# Designing a nanobody against a Kaistia DUF982 protein

The target, a DUF982 domain-containing protein from Kaistia (possibly one domain of it): MAQRPSISPRMLHHFEPVHVWEGIGKHRAISDVERAAEWLLERWPPAFSDTAAHAAARLACLEAWEDSLPAEYARAAFIVAAREAGILVPEEITGRPGRAGRVVPGR

The starting nanobody: DVQLQESGGGLVQAGGSLRLSCAASGSISSFLMVGWWRQAPGKEREFVARILFAASTRLADSVKGRFTISIDSAENTLALQMNRLKPEDTAVYYCFAADIDNYWGQGTQVTVSS

The predicted pose of the binder on its target:
Amino acid sequence: MAQRPSISPRMLHHFEPVHVWEGIGKHRAISDVERAAEWLLERWPPAFSDTAAHAAARLACLEAWEDSLPAEYARAAFIVAAREAGILVPEEITGRPGRAGRVVPGR
Amino acid sequence: DVQLQESGGGLVQAGGSLRLSCAASGSISSFLMVGWWRQAPGKEREFVARILFAASTRLADSVKGRFTISIDSAENTLALQMNRLKPEDTAVYYCFAADIDNYWGQGTQVTVSS
């Protein structure tokens, strides 16, 4: 198996922030593939850690890290898993104003 | 499936050092995460150290400054260098790897006598 080059990858795998609940009334912005992988593996609700969406998010993070997938696809998979797990923060709470494609709860 | 095999455990006096190694059947550098957890008798398995994406390391507060985690790409092994060992470090140490699934080694006993 080929070895990956040694790089300083912090800047290579950023994406638009995703907000997740860290506790009651507290949330965290996740804005790169490394942080997303950390949350999936270390901070995930156990009841949702062996689902297809969780596995897909882990795979997307790995592929994005290896530059086989744009980082934005890892973001999308992370959002699906976070929503399933009940930790995705709604846009209304993050204070993001007037974006096209307003989210409607329950739809 | 992925196989993980630990080695390097044993008996050591307090203040001593041990180096644990974990060999993987696949490339150790290709996992999302590789790391070490430990379990003392009657306790839950607890985090020791891990590497994300073969680059970003994190250690438990209780072992910072004493333990070092590394990947040896040439040998395809994950290593845990344990220095200034204390009796409280006595546990079975487990190698861990994650991709879309989680994989655990069988464990290696570390015993630190006072």

The site is helical. Target Glu34, Glu38 and Glu42 form an acidic stretch beside a largely nonpolar patch of Ala37, Leu41, Leu59, Cys61, Leu62 and Trp65, with Arg35 and Arg58 adding positive charge.

All structures and binding outcomes here are computed, not measured. Numbering is sequential along each chain, rather than by an antibody scheme. Each step changes the nanobody and is compared with the running best, initially the starting design.

## Step 1

Assess whether L52F with I100L damages predicted binding.

Prediction: It does, severely.

Binder Leu52 in CDR2 rests against target Glu38, and binder Ile100 in CDR3 against target Leu59. The variant has no reliable pose. Extra bulk or altered branching may fit poorly, but neither is tested alone.

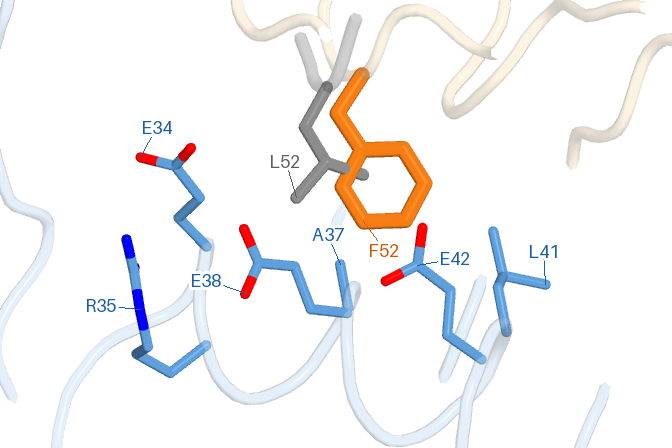
L52F near target Glu34, Glu38 and Glu42, with the old side chain gray, the new one orange and target residues blue. In every panel, a dashed line is a polar contact in that particular model; a bond that most other predictions lack is treated as absent in the text.

## Step 2

True or false: A54S with I100V would favor predicted binding.

Prediction: True; both changes carry forward.

Binder Ala54 has no stable contact, whereas serine hydrogen-bonds to target Glu34 and packs against it and Trp65. The smaller Val100 still reaches target Leu59. Binder Ser56 loses its bond to Glu34, and binder Phe53 leaves target Cys61. The new hydroxyl plausibly helps, though the changes come together.

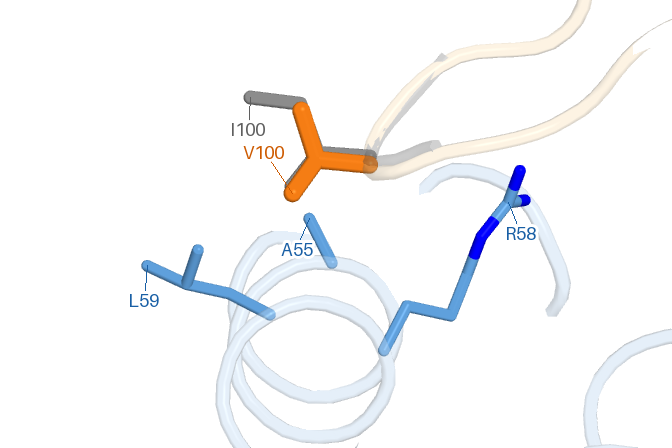
I100V beside target Ala55, Arg58 and Leu59.

## Step 3

Can I order L32A, V100L and D101R without expecting to lose binding?

Prediction: No, binding likely drops sharply.

No dependable pose emerges. Binder Leu32 in CDR1 covers target Leu41, Arg58, Cys61 and Leu62, which alanine is probably too short to do. Binder Val100 touches target Leu59, and the Asp101 backbone bonds to target Arg58, where a nearby arginine could be repelled.

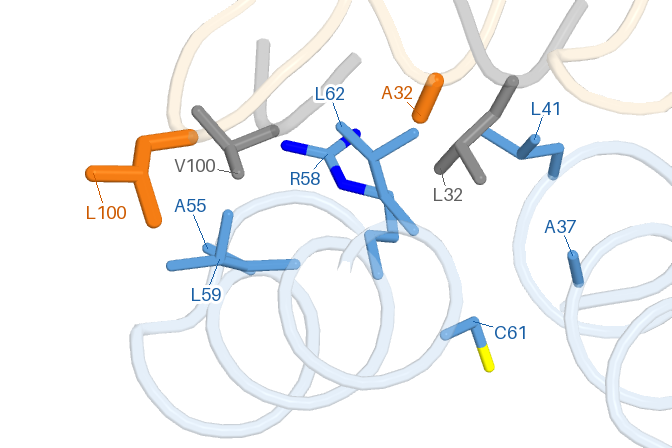
L32A and V100L among target Leu41, Arg58, Leu59 and Leu62.

## Step 4

Assess whether R50S, A98G and D99T together harm modelled binding.

Prediction: They do; binding suffers badly.

Binder Arg50 forms salt bridges with target Glu38 and Glu42, which serine cannot replace. In CDR3, Ala98 only grazes the target, while the Asp99 backbone bonds to target Arg58. Lost charge pairing is a reasonable suspect, but the variant's pose is too uncertain to tell.

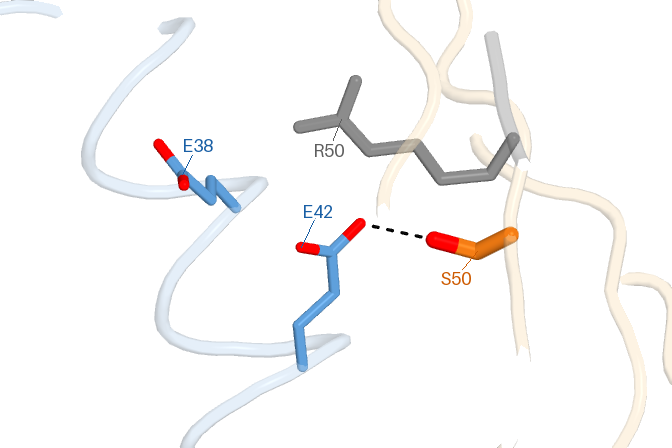
R50S facing target Glu38 and Glu42.

## Step 5

True or false: L32K with D101T would favor computed binding.

Prediction: False; it would strongly disfavor binding.

The model finds no convincing placement. Lysine would bring positive charge to binder Leu32's mostly nonpolar seat beside target Arg58. Threonine also removes the negative charge of binder Asp101, whose backbone bonds to that arginine.

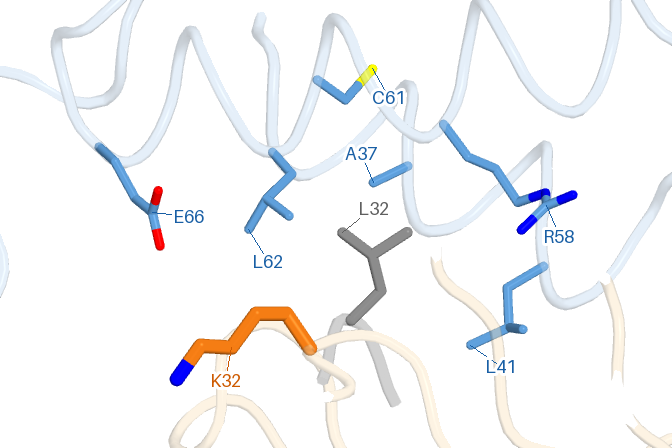
L32K near target Leu41, Arg58, Cys61 and Leu62.

## Step 6

Can I order S30F, L32N and D99W and expect binding to hold?

Prediction: No, binding should fall steeply.

Binder Phe30, like serine, merely brushes target Leu62. Binder Asn32 keeps target Leu41 and bonds to the target Arg58 backbone, but gives up Cys61 and Leu62, which binder Phe53 picks up. Binder Trp99 retains its backbone bond, yet neighboring Val100 and Asp101 lose their contacts. Thinner packing and a disturbed CDR3 may both contribute.

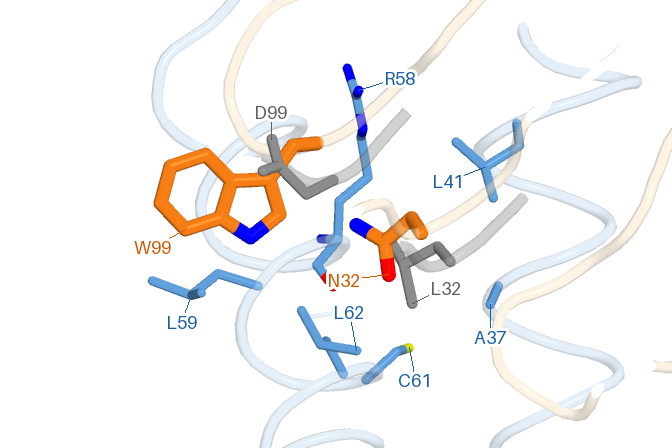
L32N and D99W around target Leu41, Arg58 and Leu62.

## Step 7

Assess whether L32M, S56R and D99N together damage predicted binding.

Prediction: They don't; binding improves, and this becomes the running best.

Binder Met32 trades target Cys61 for Ala37 while keeping Leu41, Arg58 and Leu62. Binder Ser56 hardly reaches target Glu34, but arginine forms salt bridges with both Glu34 and Glu38, despite nearby target Arg35. Binder Asn99 preserves the backbone bond, and Phe53 exchanges target Val33 for Leu62. Flexible packing and charge pairing both suit this surface, though their shares cannot be separated.

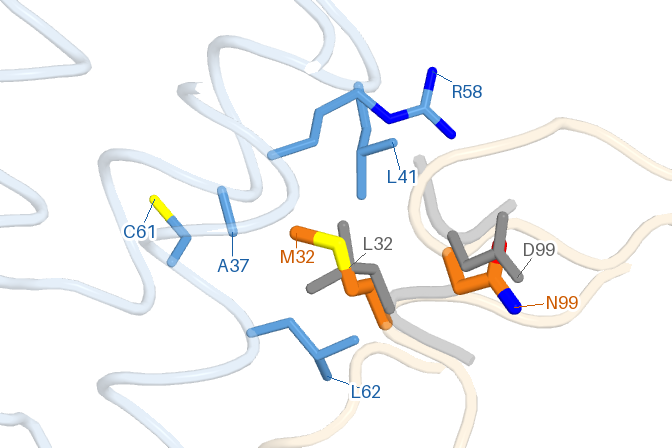
L32M and D99N near target Ala37, Leu41, Arg58 and Leu62.

## Step 8

True or false: relative to the running best, S54T with R58T would favor modelled binding.

Prediction: False; binding would be much weaker.

Binder Ser54 fits against target Glu34 and Trp65, where threonine's extra methyl might crowd it. The binder's own Arg58 pairs with target Glu42, a salt bridge threonine cannot make. No trustworthy pose remains to distinguish these explanations.

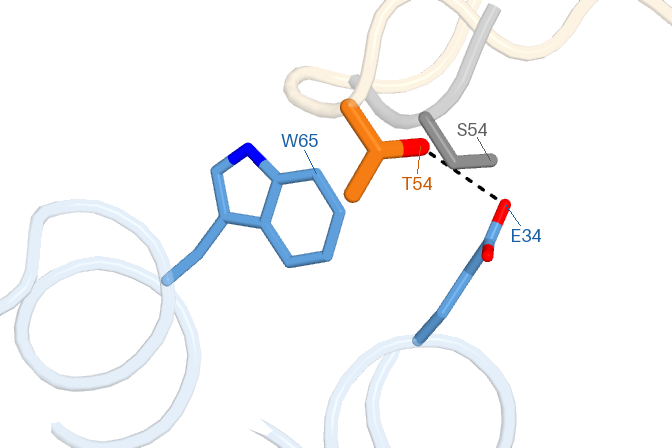
S54T beside target Glu34 and Trp65.

## Step 9

Can I order L52V with N99Q without a predicted loss of binding?

Prediction: No, expect a large drop.

Both changes are conservative, yet the complex has no settled pose. Valine may not span target Glu34 and Glu38 as binder Leu52 does. Glutamine lengthens binder residue 99, whose bond to target Arg58 uses only its backbone.

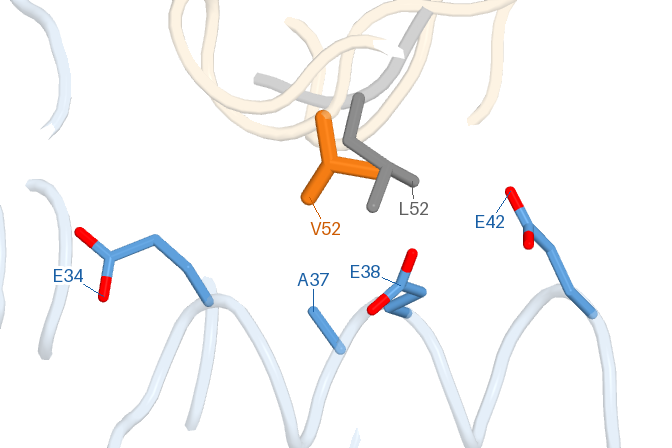
L52V near target Glu34, Ala37 and Glu38.

## Step 10

Assess whether S30V with N99Y weakens computed binding.

Prediction: It does, by a wide margin.

Binder residue 30 stays peripheral. Binder Tyr99 keeps its backbone bond and adds packing against target Leu62. However, binder Phe53 loses Leu62, Met32 loses target Ala37, and Asp101 loses its bond to target Arg58. As with tryptophan in step 6, a large ring here may displace its neighbors.

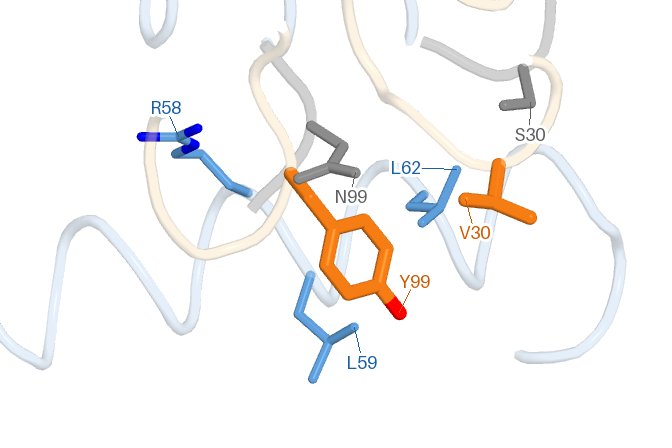
N99Y and S30V near target Arg58, Leu59 and Leu62.

## Step 11

True or false: L52N with R58Y would favor predicted binding.

Prediction: False; it would heavily disfavor binding.

Asparagine replaces binder Leu52's nonpolar surface against target Glu34 and Glu38, while tyrosine removes the charge that pairs binder Arg58 with target Glu42. The pose is unresolved, so either could be responsible.

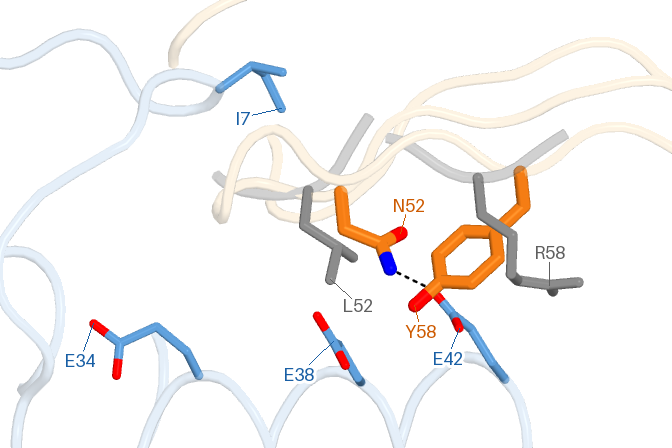
L52N and R58Y facing target Glu34, Glu38 and Glu42.

## Step 12

Can I order F53L with R56K and expect to keep binding?

Prediction: No, binding probably declines sharply.

Binder Phe53 spreads across target Glu34, Ala37, Leu62 and Trp65, and leucine offers less surface. Lysine keeps binder Arg56's charge but lacks the broad guanidinium group that bridges two target glutamates. With no credible pose, both explanations remain inferences.

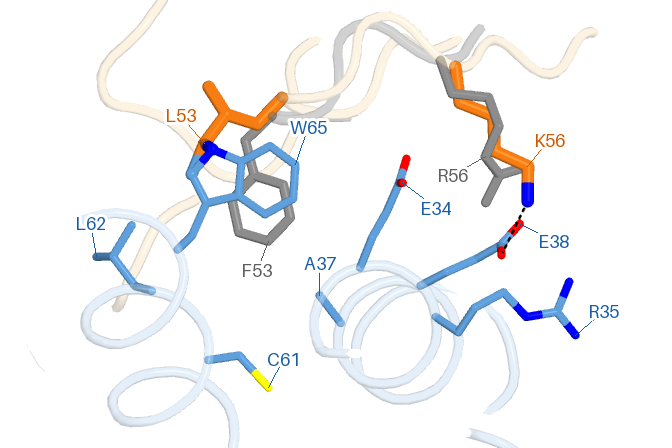
F53L and R56K near target Glu34, Glu38, Leu62 and Trp65.

## Step 13

Assess whether S54V, R56Y and N99D together damage modelled binding.

Prediction: They do, and the loss is large.

Binder Val54 still touches target Trp65 but cannot hydrogen-bond to Glu34. Binder Tyr56 packs against Glu34 in place of two salt bridges, and Phe53 slips off target Leu62. Binder Asp99 keeps the backbone bond, so lost polar contacts with the acidic stretch seem the likelier cause.

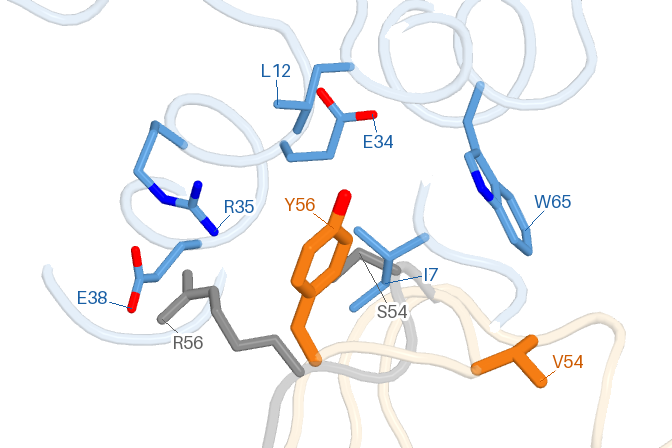
R56Y and S54V beside target Glu34, Glu38 and Trp65.

## Step 14

True or false: M32I, R56F and D101E would favor computed binding.

Prediction: False; they would disfavor binding.

Binder Ile32 keeps methionine's contacts except target Ala37, and binder Glu101 preserves the backbone bond. Binder Phe56 swaps its salt bridges for packing against target Glu34 and Trp65, while binder Ser54 loses both partners. Added packing elsewhere apparently does not compensate.

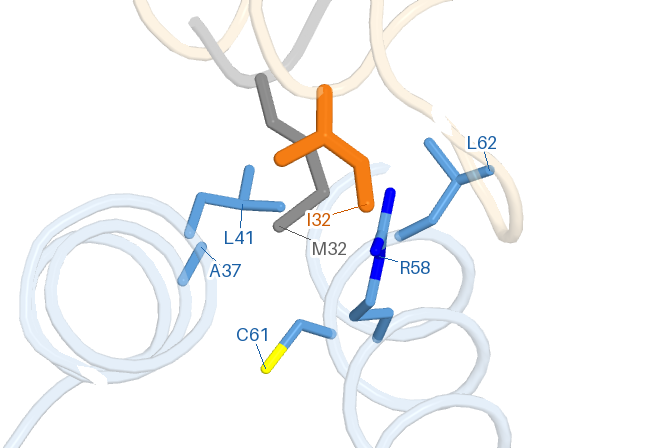
M32I among target Ala37, Leu41, Arg58 and Leu62.

## Step 15

Can I order R50Y, F53Q and N102R without expecting weaker binding?

Prediction: No, binding likely drops.

Binder Tyr50 packs against target Glu38 and Glu42 and hydrogen-bonds to Glu38, but both salt bridges go. Binder Gln53 retains only target Trp65. Binder Arg102 gains target Leu41, Ser49 and a salt bridge with Asp50, yet replaces asparagine's hydrogen bond to target Arg58 with a like-charge encounter. The losses seem to outweigh these gains.

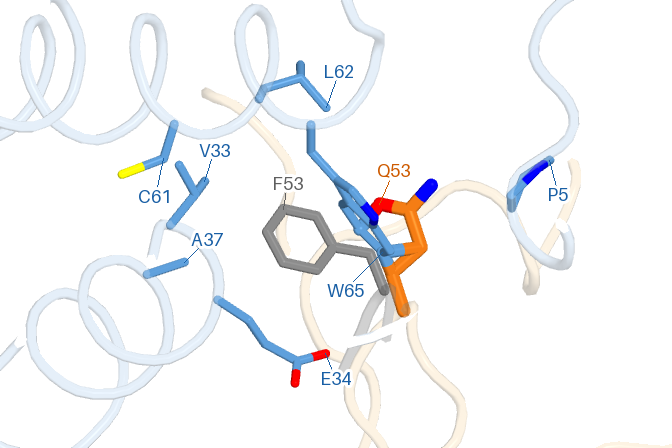
F53Q near target Glu34, Ala37, Leu62 and Trp65.

## Step 16

Assess whether N99T with V100A damages predicted binding.

Prediction: It doesn't; binding is about the same, and the running best stays.

Binder Thr99 keeps the backbone bond to target Arg58, and binder Ala100 still touches target Leu59. Modest side chains seem sufficient here, suggesting that threonine was not the main problem in step 4.

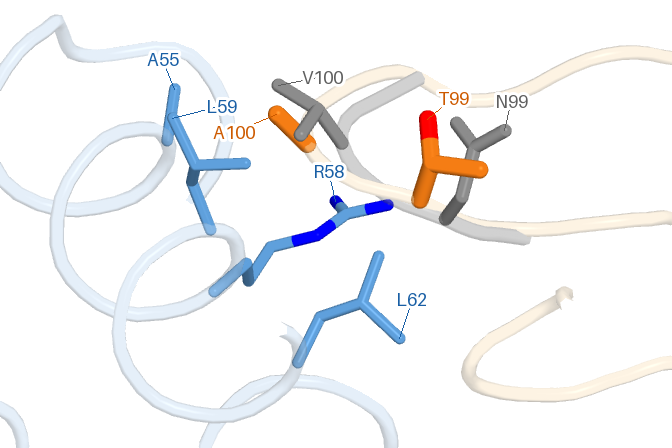
V100A and N99T beside target Arg58 and Leu59.

## The resulting design

The overall best comes from step 7 and carries L32M, A54S, S56R, D99N and I100V. It is predicted to bind far better than the start, with moderate confidence in the modelled interface.

Its sequence: DVQLQESGGGLVQAGGSLRLSCAASGSISSFMMVGWWRQAPGKEREFVARILFSARTRLADSVKGRFTISIDSAENTLALQMNRLKPEDTAVYYCFAANVDNYWGQGTQVTVSS

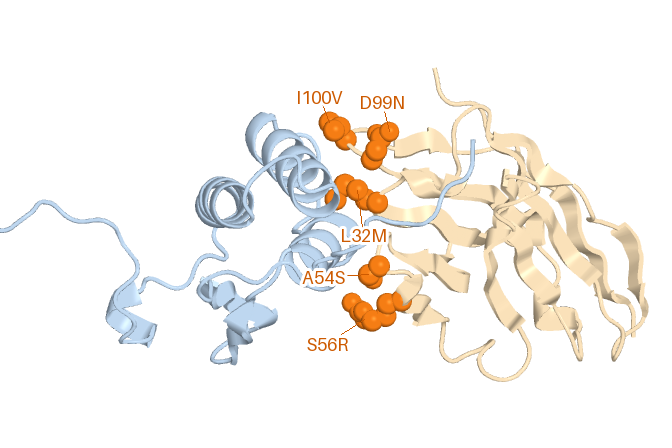
The final complex, with the target pale blue, the binder pale orange and side chains that differ from the start as orange spheres.

## What this target wants

Every step combines changes, so preferences at single positions are inferred.

The predictions favor binder arginines at 50, 56 and 58 facing target Glu34, Glu38 and Glu42, supported by Leu52 and the small hydroxyl of Ser54. Over the nonpolar patch, they favor methionine at binder position 32 and phenylalanine at 53, with Met33 retained against target Leu41 and Glu42.

In CDR3, the backbones of residues 99 and 101 and the side chain of Asn102 hold target Arg58. Asparagine or threonine suits binder position 99, and valine or alanine at 100 suffices for target Leu59.

The predictions argue against replacing the three arginines, Leu52 or Phe53. They also disfavor designs with alanine or a polar residue at binder position 32, a branched side chain at 54, a large ring at 99, leucine at 100, or added positive charge near target Arg58.